# Substitutions in a nanobody designed against a helix-turn-helix transcriptional regulator

The target is a helix-turn-helix transcriptional regulator: MNDAQTKPQPLTRNRPSVVDGQGQPVRLTPREQEVLYYCAHAKTSWEIGRILGCEASTVNYHVGNILRKFSVCTRVAAVIKALRYGLLTIQ

The starting nanobody, numbered sequentially along its chain, is: QVQLVESGGGLVQAGGSLRLSCAASGFTFGIHPVAWYRQAPGKEREWVAAINGIHYFYKYADSVKGRFTISRDNAKNTVYLQMNSLKPEDTAVYYCYVNGDSEYWGQGTQVTVSA

Here is the predicted structure of the unmutated complex.
Amino acid sequence: MNDAQTKPQPLTRNRPSVVDGQGQPVRLTPREQEVLYYCAHAKTSWEIGRILGCEASTVNYHVGNILRKFSVCTRVAAVIKALRYGLLTIQ
Amino acid sequence: QVQLVESGGGLVQAGGSLRLSCAASGFTFGIHPVAWYRQAPGKEREWVAAINGIHYFYKYADSVKGRFTISRDNAKNTVYLQMNSLKPEDTAVYYCYVNGDSEYWGQGTQVTVSA
């Protein structure tokens, strides 16, 4: 009767951890979370700096930390990884 | 065409208060980030305060923290900067900055704080 509908339904939030290249859970600082959020909205480091009141070089420093923590090479890859693991939602 | 119009500037004695407004046309503030900047004569434009609707969070430069309050009224499509306990050092042209699909700047409103 319910053969095709046995897939579990999420009843609560699921927040799987992003892991680093060594399998350890990744924790972003609040500043890194803000920066990643604006990266996900396609803002440049200059735009993010103007929003947050800091230099673009400071934003780039945080992006570098995020890339290293996520074990990825690009901010697009970091955004995709964050979306897949529920660390970000768009809209 | 997006236009941002600042208003509410003027001359005020030290210790006084002013409320700046930034009204938008051709653009809805919504949850888009908005910041206030200021530029004193002979100085670089400096960031003062910002608001966004994603987290409903507010950020302030240390020099204005506790004295200035940024707020947003989406029904009026307007952002405000309430400036209390004004000091001569707050004298500047104040600009509204909005980051939507593009970056937009207002024309600025003069604030002058006399000793």

Every structure and outcome below reflects a computed view of the interface rather than a laboratory measurement.

## F to R at position 57, E to Y at position 103

This pair of substitutions is modeled first, and it appears to impair binding severely relative to the starting design. Originally, binder F57 grazes target E34, while binder E103 forms a salt bridge with target R50 despite lying near the like-charged E47. The mutant cannot be placed reliably on the target. Losing the bridge may be responsible, but the pair does not isolate it.

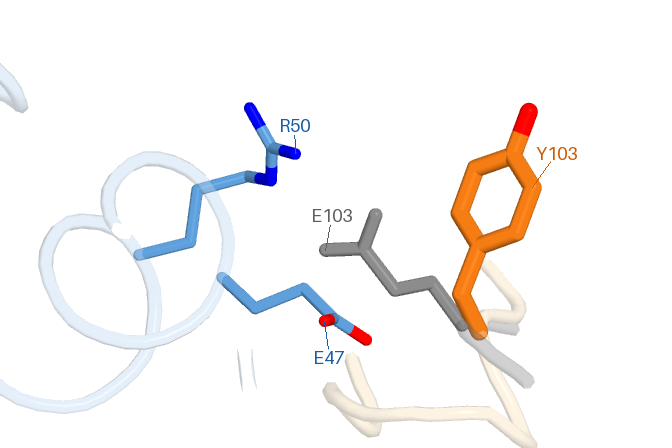
E to Y at position 103, overlaid on the earlier pose, with the old side chain gray, the new one orange, and target E47 and R50 blue. Here and below, any dashes link polar atoms that lie close in one sampled model; the description keeps to bonds found in a majority of the models.

## P to L at position 33, Y to F at position 97

By the model's reckoning, this mutant is a far weaker binder than the starting design. Binder P33, in CDR1, rests against target Y38 and I51, and binder Y97, in CDR3, against target R50. Leucine replaces a compact, rigid ring and phenylalanine drops a hydroxyl, but without a dependable structure their effects cannot be separated.

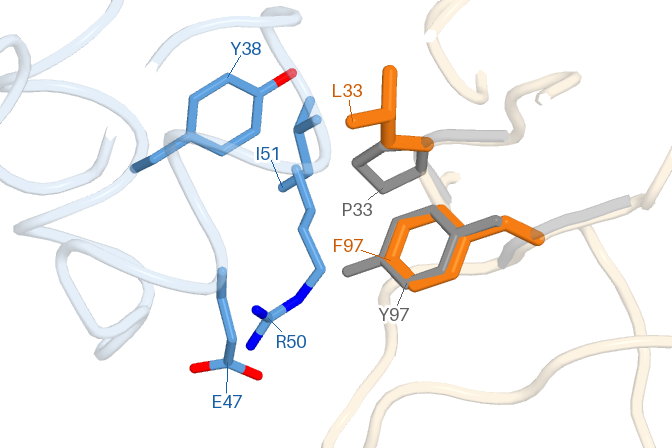
P to L at position 33 and Y to F at position 97, overlaid on the earlier pose beside target Y38, E47, R50 and I51.

## G to H at position 53

Following this CDR2 substitution, the nanobody is expected to bind about as tightly as before. Binder G53 has no persistent partner, whereas histidine hydrogen-bonds to target Y37 and lies against target Y37 and Y38. The added contacts bring no evident benefit, and the starting design is retained.

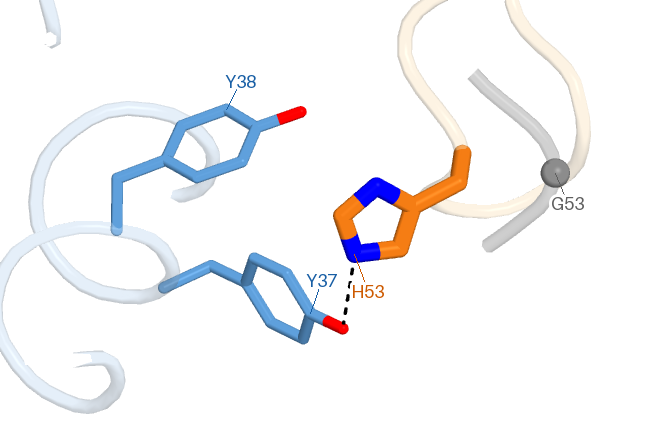
G to H at position 53, with target Y37 and Y38.

## G to H at position 53, F to R at position 57

The prediction flags this combination as probably making little difference to affinity. Binder R57 turns a marginal contact with target E34 into a salt bridge, while H53 only brushes target Y37 and Y38. The pair is not carried forward.

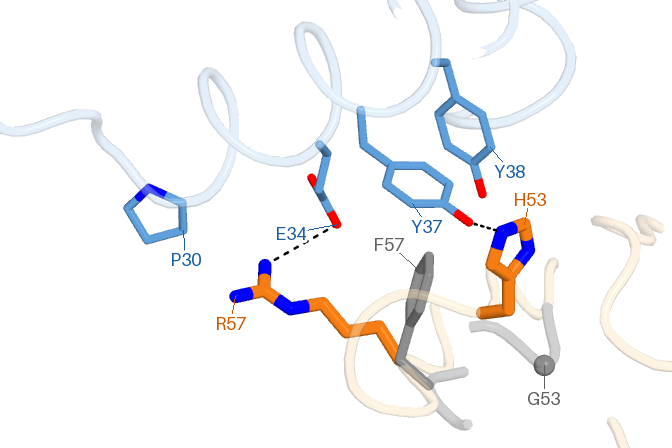
G to H at position 53 and F to R at position 57, with target P30, E34, Y37 and Y38.

## N to T at position 52, Y to N at position 97

These substitutions are predicted to leave the nanobody much less able to bind. Binder N52 hydrogen-bonds to target Y38, which threonine may be too short to reach, and asparagine lacks the broad ring that binder Y97 offers target R50. Both explanations are tentative, since no trustworthy complex emerges.

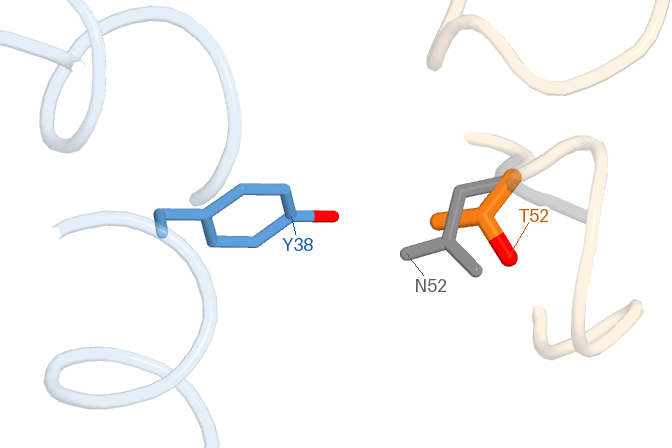
N to T at position 52, overlaid on the earlier pose beside target Y38.

## A to Q at position 50

With this CDR2 substitution, the modeled binder grips the target far worse. Binder A50 only just reaches target I51, and the glutamine mutant finds no convincing placement. A polar amide is plausibly costly to bury beside that hydrophobic side chain.

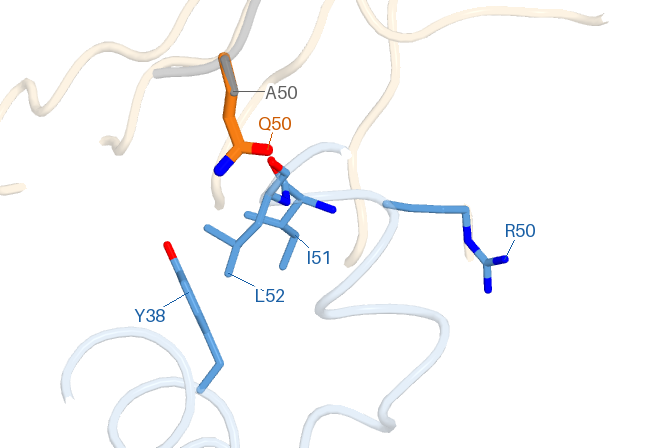
A to Q at position 50, overlaid on the earlier pose beside target Y38, R50, I51 and L52.

## P to Q at position 33, Y to M at position 97

Modeled together, these substitutions appear to weaken binding greatly. Flexible chains replace the proline against target Y38 and I51 and the tyrosine against target R50, and the binding mode becomes uncertain. Either ring may supply a shape the interface needs.

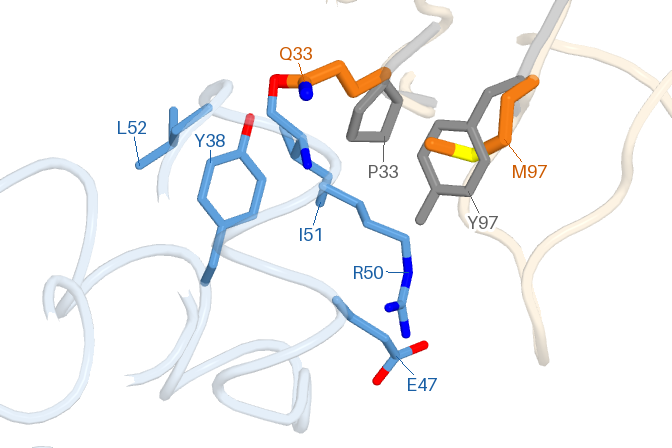
P to Q at position 33 and Y to M at position 97, overlaid on the earlier pose beside target Y38, E47, R50, I51 and L52.

## F to R at position 57

The model judges this single mutant about as good a binder as the starting design, which remains the best design so far. Arginine again bridges to target E34, and the backbone of binder G53 gains a hydrogen bond to target Y38. The salt bridge may merely repay the cost of stripping water from its charges.

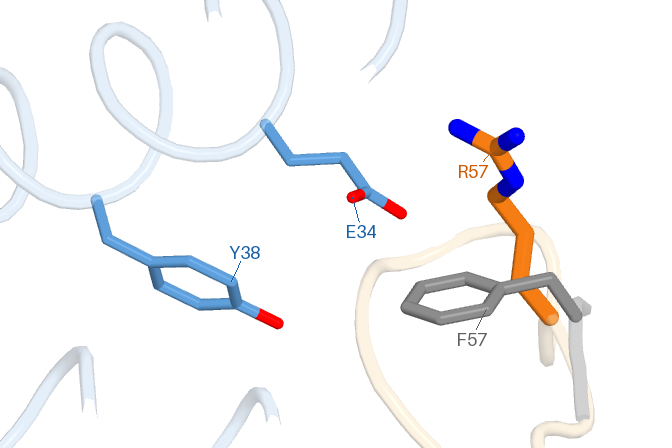
F to R at position 57, with target E34 and Y38.

## I to W at position 54, K to M at position 59

Following these CDR2 substitutions, binding is predicted to be far looser. Binder I54 sits against target Y37, while binder K59 pairs with target E34 and leans on target L52. Tryptophan may crowd its site and methionine cannot form the salt bridge, but the mutant's contacts are too uncertain to assign blame.

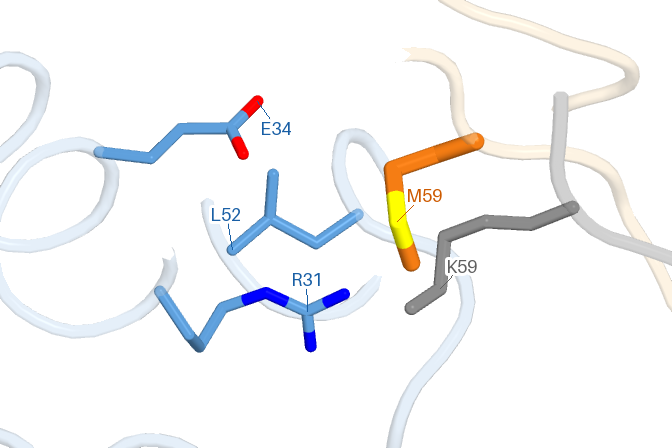
K to M at position 59, with target R31, E34 and L52.

## N to W at position 99

This CDR3 substitution is flagged for a large loss of predicted affinity. Binder N99 hydrogen-bonds to target K43 and E47 and fits against target K43 and I51. With tryptophan, no credible arrangement is found, suggesting that a bulky ring cannot replace the small amide in this polar network.

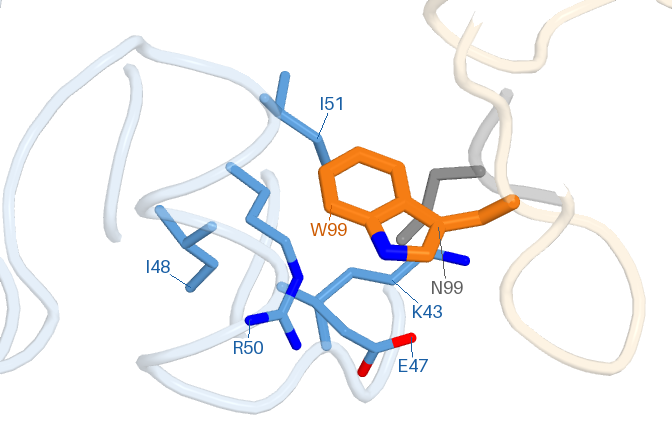
N to W at position 99, overlaid on the earlier pose beside target K43, E47, I48, R50 and I51.

## N to Q at position 52, G to H at position 53

This pair is expected to leave the nanobody better able to bind, and the mutant becomes the best design so far. Longer by one methylene, binder Q52 keeps the hydrogen bond to target Y38, lies against that residue and also bonds to target E34. Binder H53 merely skims target Y37. Since histidine alone changes little, glutamine probably drives the gain, although it is not tested without histidine. Both are carried forward.

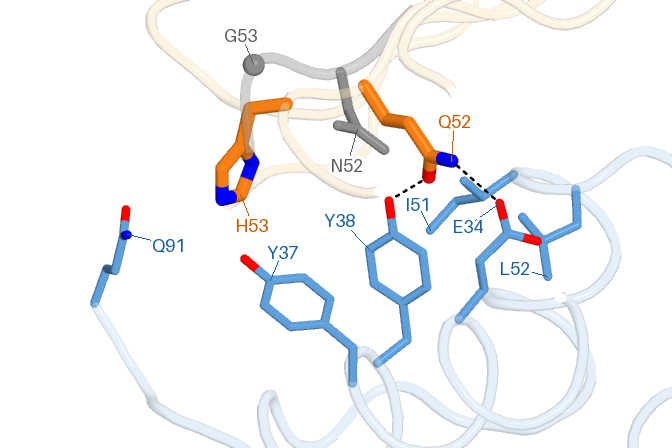
N to Q at position 52 and G to H at position 53, with target E34, Y37, Y38, I51, L52 and Q91.

## I to Y at position 54, N to W at position 99

Modeled on the new background, these substitutions appear to impair binding sharply. Binder I54 touches target E34 and Y37 beforehand, and the mutant's contacts are unresolved. Replacing binder N99, the partner of target K43 and E47, is already damaging alone, so little can be concluded about tyrosine.

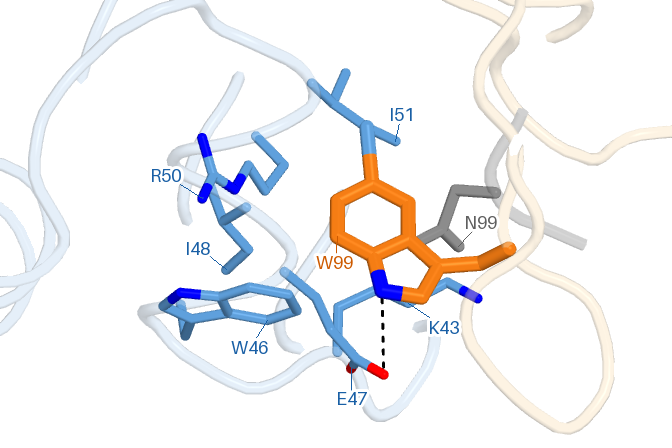
N to W at position 99, with target K43, W46, E47, I48, R50 and I51.

## K to W at position 59

By the model's estimate, this mutant binds far more weakly than the best design so far. Tryptophan lies against target E34 and L52 and removes a positive charge near target R31. However, the lysine's salt bridge to target E34 disappears, as does binder Q52's hydrogen bond to it. Charge pairing seems to matter more here than nonpolar surface.

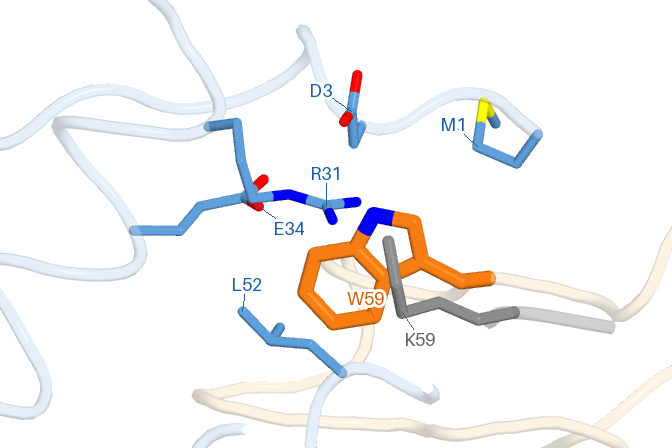
K to W at position 59, with target M1, D3, R31, E34 and L52.

## A to M at position 50

After this substitution, computed binding is about as tight as in the best design so far, and methionine is not kept. Where alanine grazes target I51, methionine lightly touches target Y38, I51 and L52. Binder F57 and Y97 gain contact with target E34 and I51 respectively, but binder Q52 loses its bond to target E34 and binder I54 leaves target Y37. These changes may cancel.

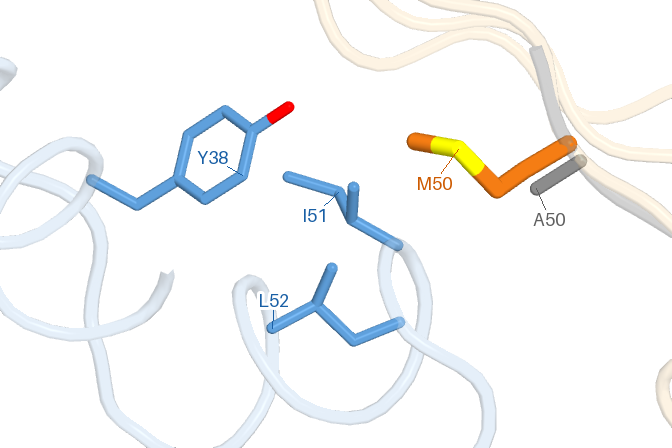
A to M at position 50, with target Y38, I51 and L52.

## P to S at position 33, H to G at position 55

The prediction flags a probable large affinity loss for this pair. Binder P33 contacts target I51, and binder H55, in CDR2, contacts target Q33. Both substitutions remove contact surface and may loosen their loops, though the mutant's placement is too doubtful to show this.

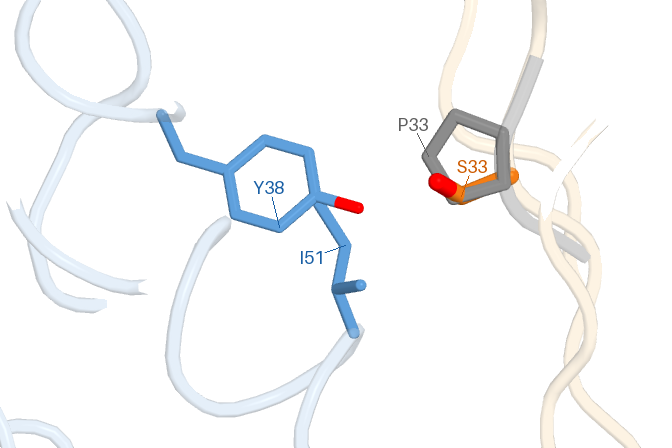
P to S at position 33, overlaid on the earlier pose beside target Y38 and I51.

## P to S at position 33, N to E at position 99

This mutant is predicted to be much less able to bind. Serine again removes the ring beside target I51, and glutamate brings negative charge to a site bordered by target E47 as well as K43. Lost packing and repulsion are both plausible, but no reliable structure distinguishes them.

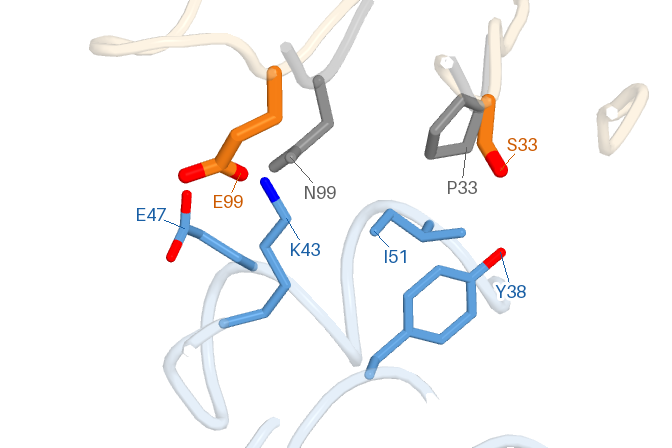
P to S at position 33 and N to E at position 99, overlaid on the earlier pose beside target Y38, K43, E47 and I51.

## A to L at position 50

With leucine here, the modeled binder grips the target better, and the substitution is kept. Alanine's glancing contact becomes close packing against target I51 and L52, while binder K59 and Y97 settle against target E34 and I51 respectively. A branched hydrophobic chain apparently fits this patch better than flexible methionine or, on the earlier background, polar glutamine.

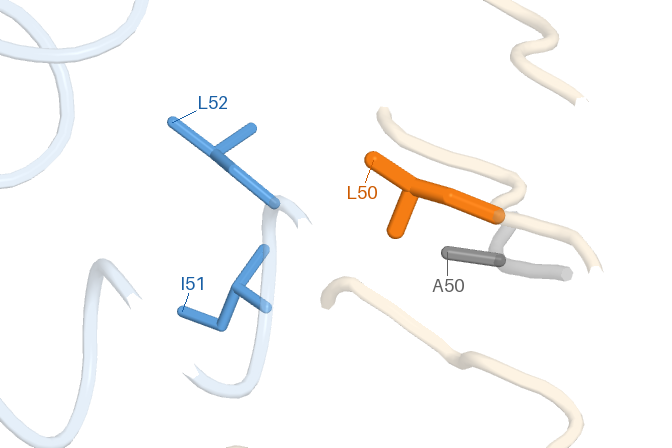
A to L at position 50, with target I51 and L52.

## A to L at position 50, N to Q at position 52 and G to H at position 53 together

The best design overall carries these three substitutions. Its interface is modeled with confidence, and it is predicted to bind far better than the starting design.

Its sequence is: QVQLVESGGGLVQAGGSLRLSCAASGFTFGIHPVAWYRQAPGKEREWVALIQHIHYFYKYADSVKGRFTISRDNAKNTVYLQMNSLKPEDTAVYYCYVNGDSEYWGQGTQVTVSA

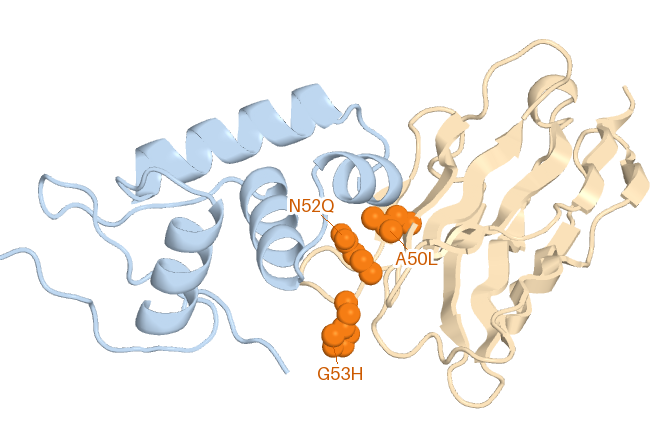
The whole final complex, with the target pale blue, the binder pale orange and the substituted side chains as orange spheres.

The predictions favor a binder that covers target I51 and L52 with well-fitted nonpolar side chains and meets the surrounding residues with polar ones. Binder L50 packs against both, with P33 and Y97 also meeting target I51. The binder's framework residues Y37 and W47, never varied, hydrogen-bond to the backbone of target R50 and I51 respectively.

Around this patch, the favored binder has glutamine at position 52 to reach target E34 and Y38, positively charged lysine at 59 for target E34, and a small amide at 99 for target K43 and E47. Binder I54 lies against target E34 and Y37, and binder E103 bridges to target R50. Histidine at 53 and arginine at 57 are tolerated but add little alone.

The predictions most directly disfavor polar glutamine at binder position 50 and bulky tryptophan at 59 or 99. They also favor leaving binder P33, I54, H55, Y97 and E103 intact, although that evidence comes only from paired substitutions.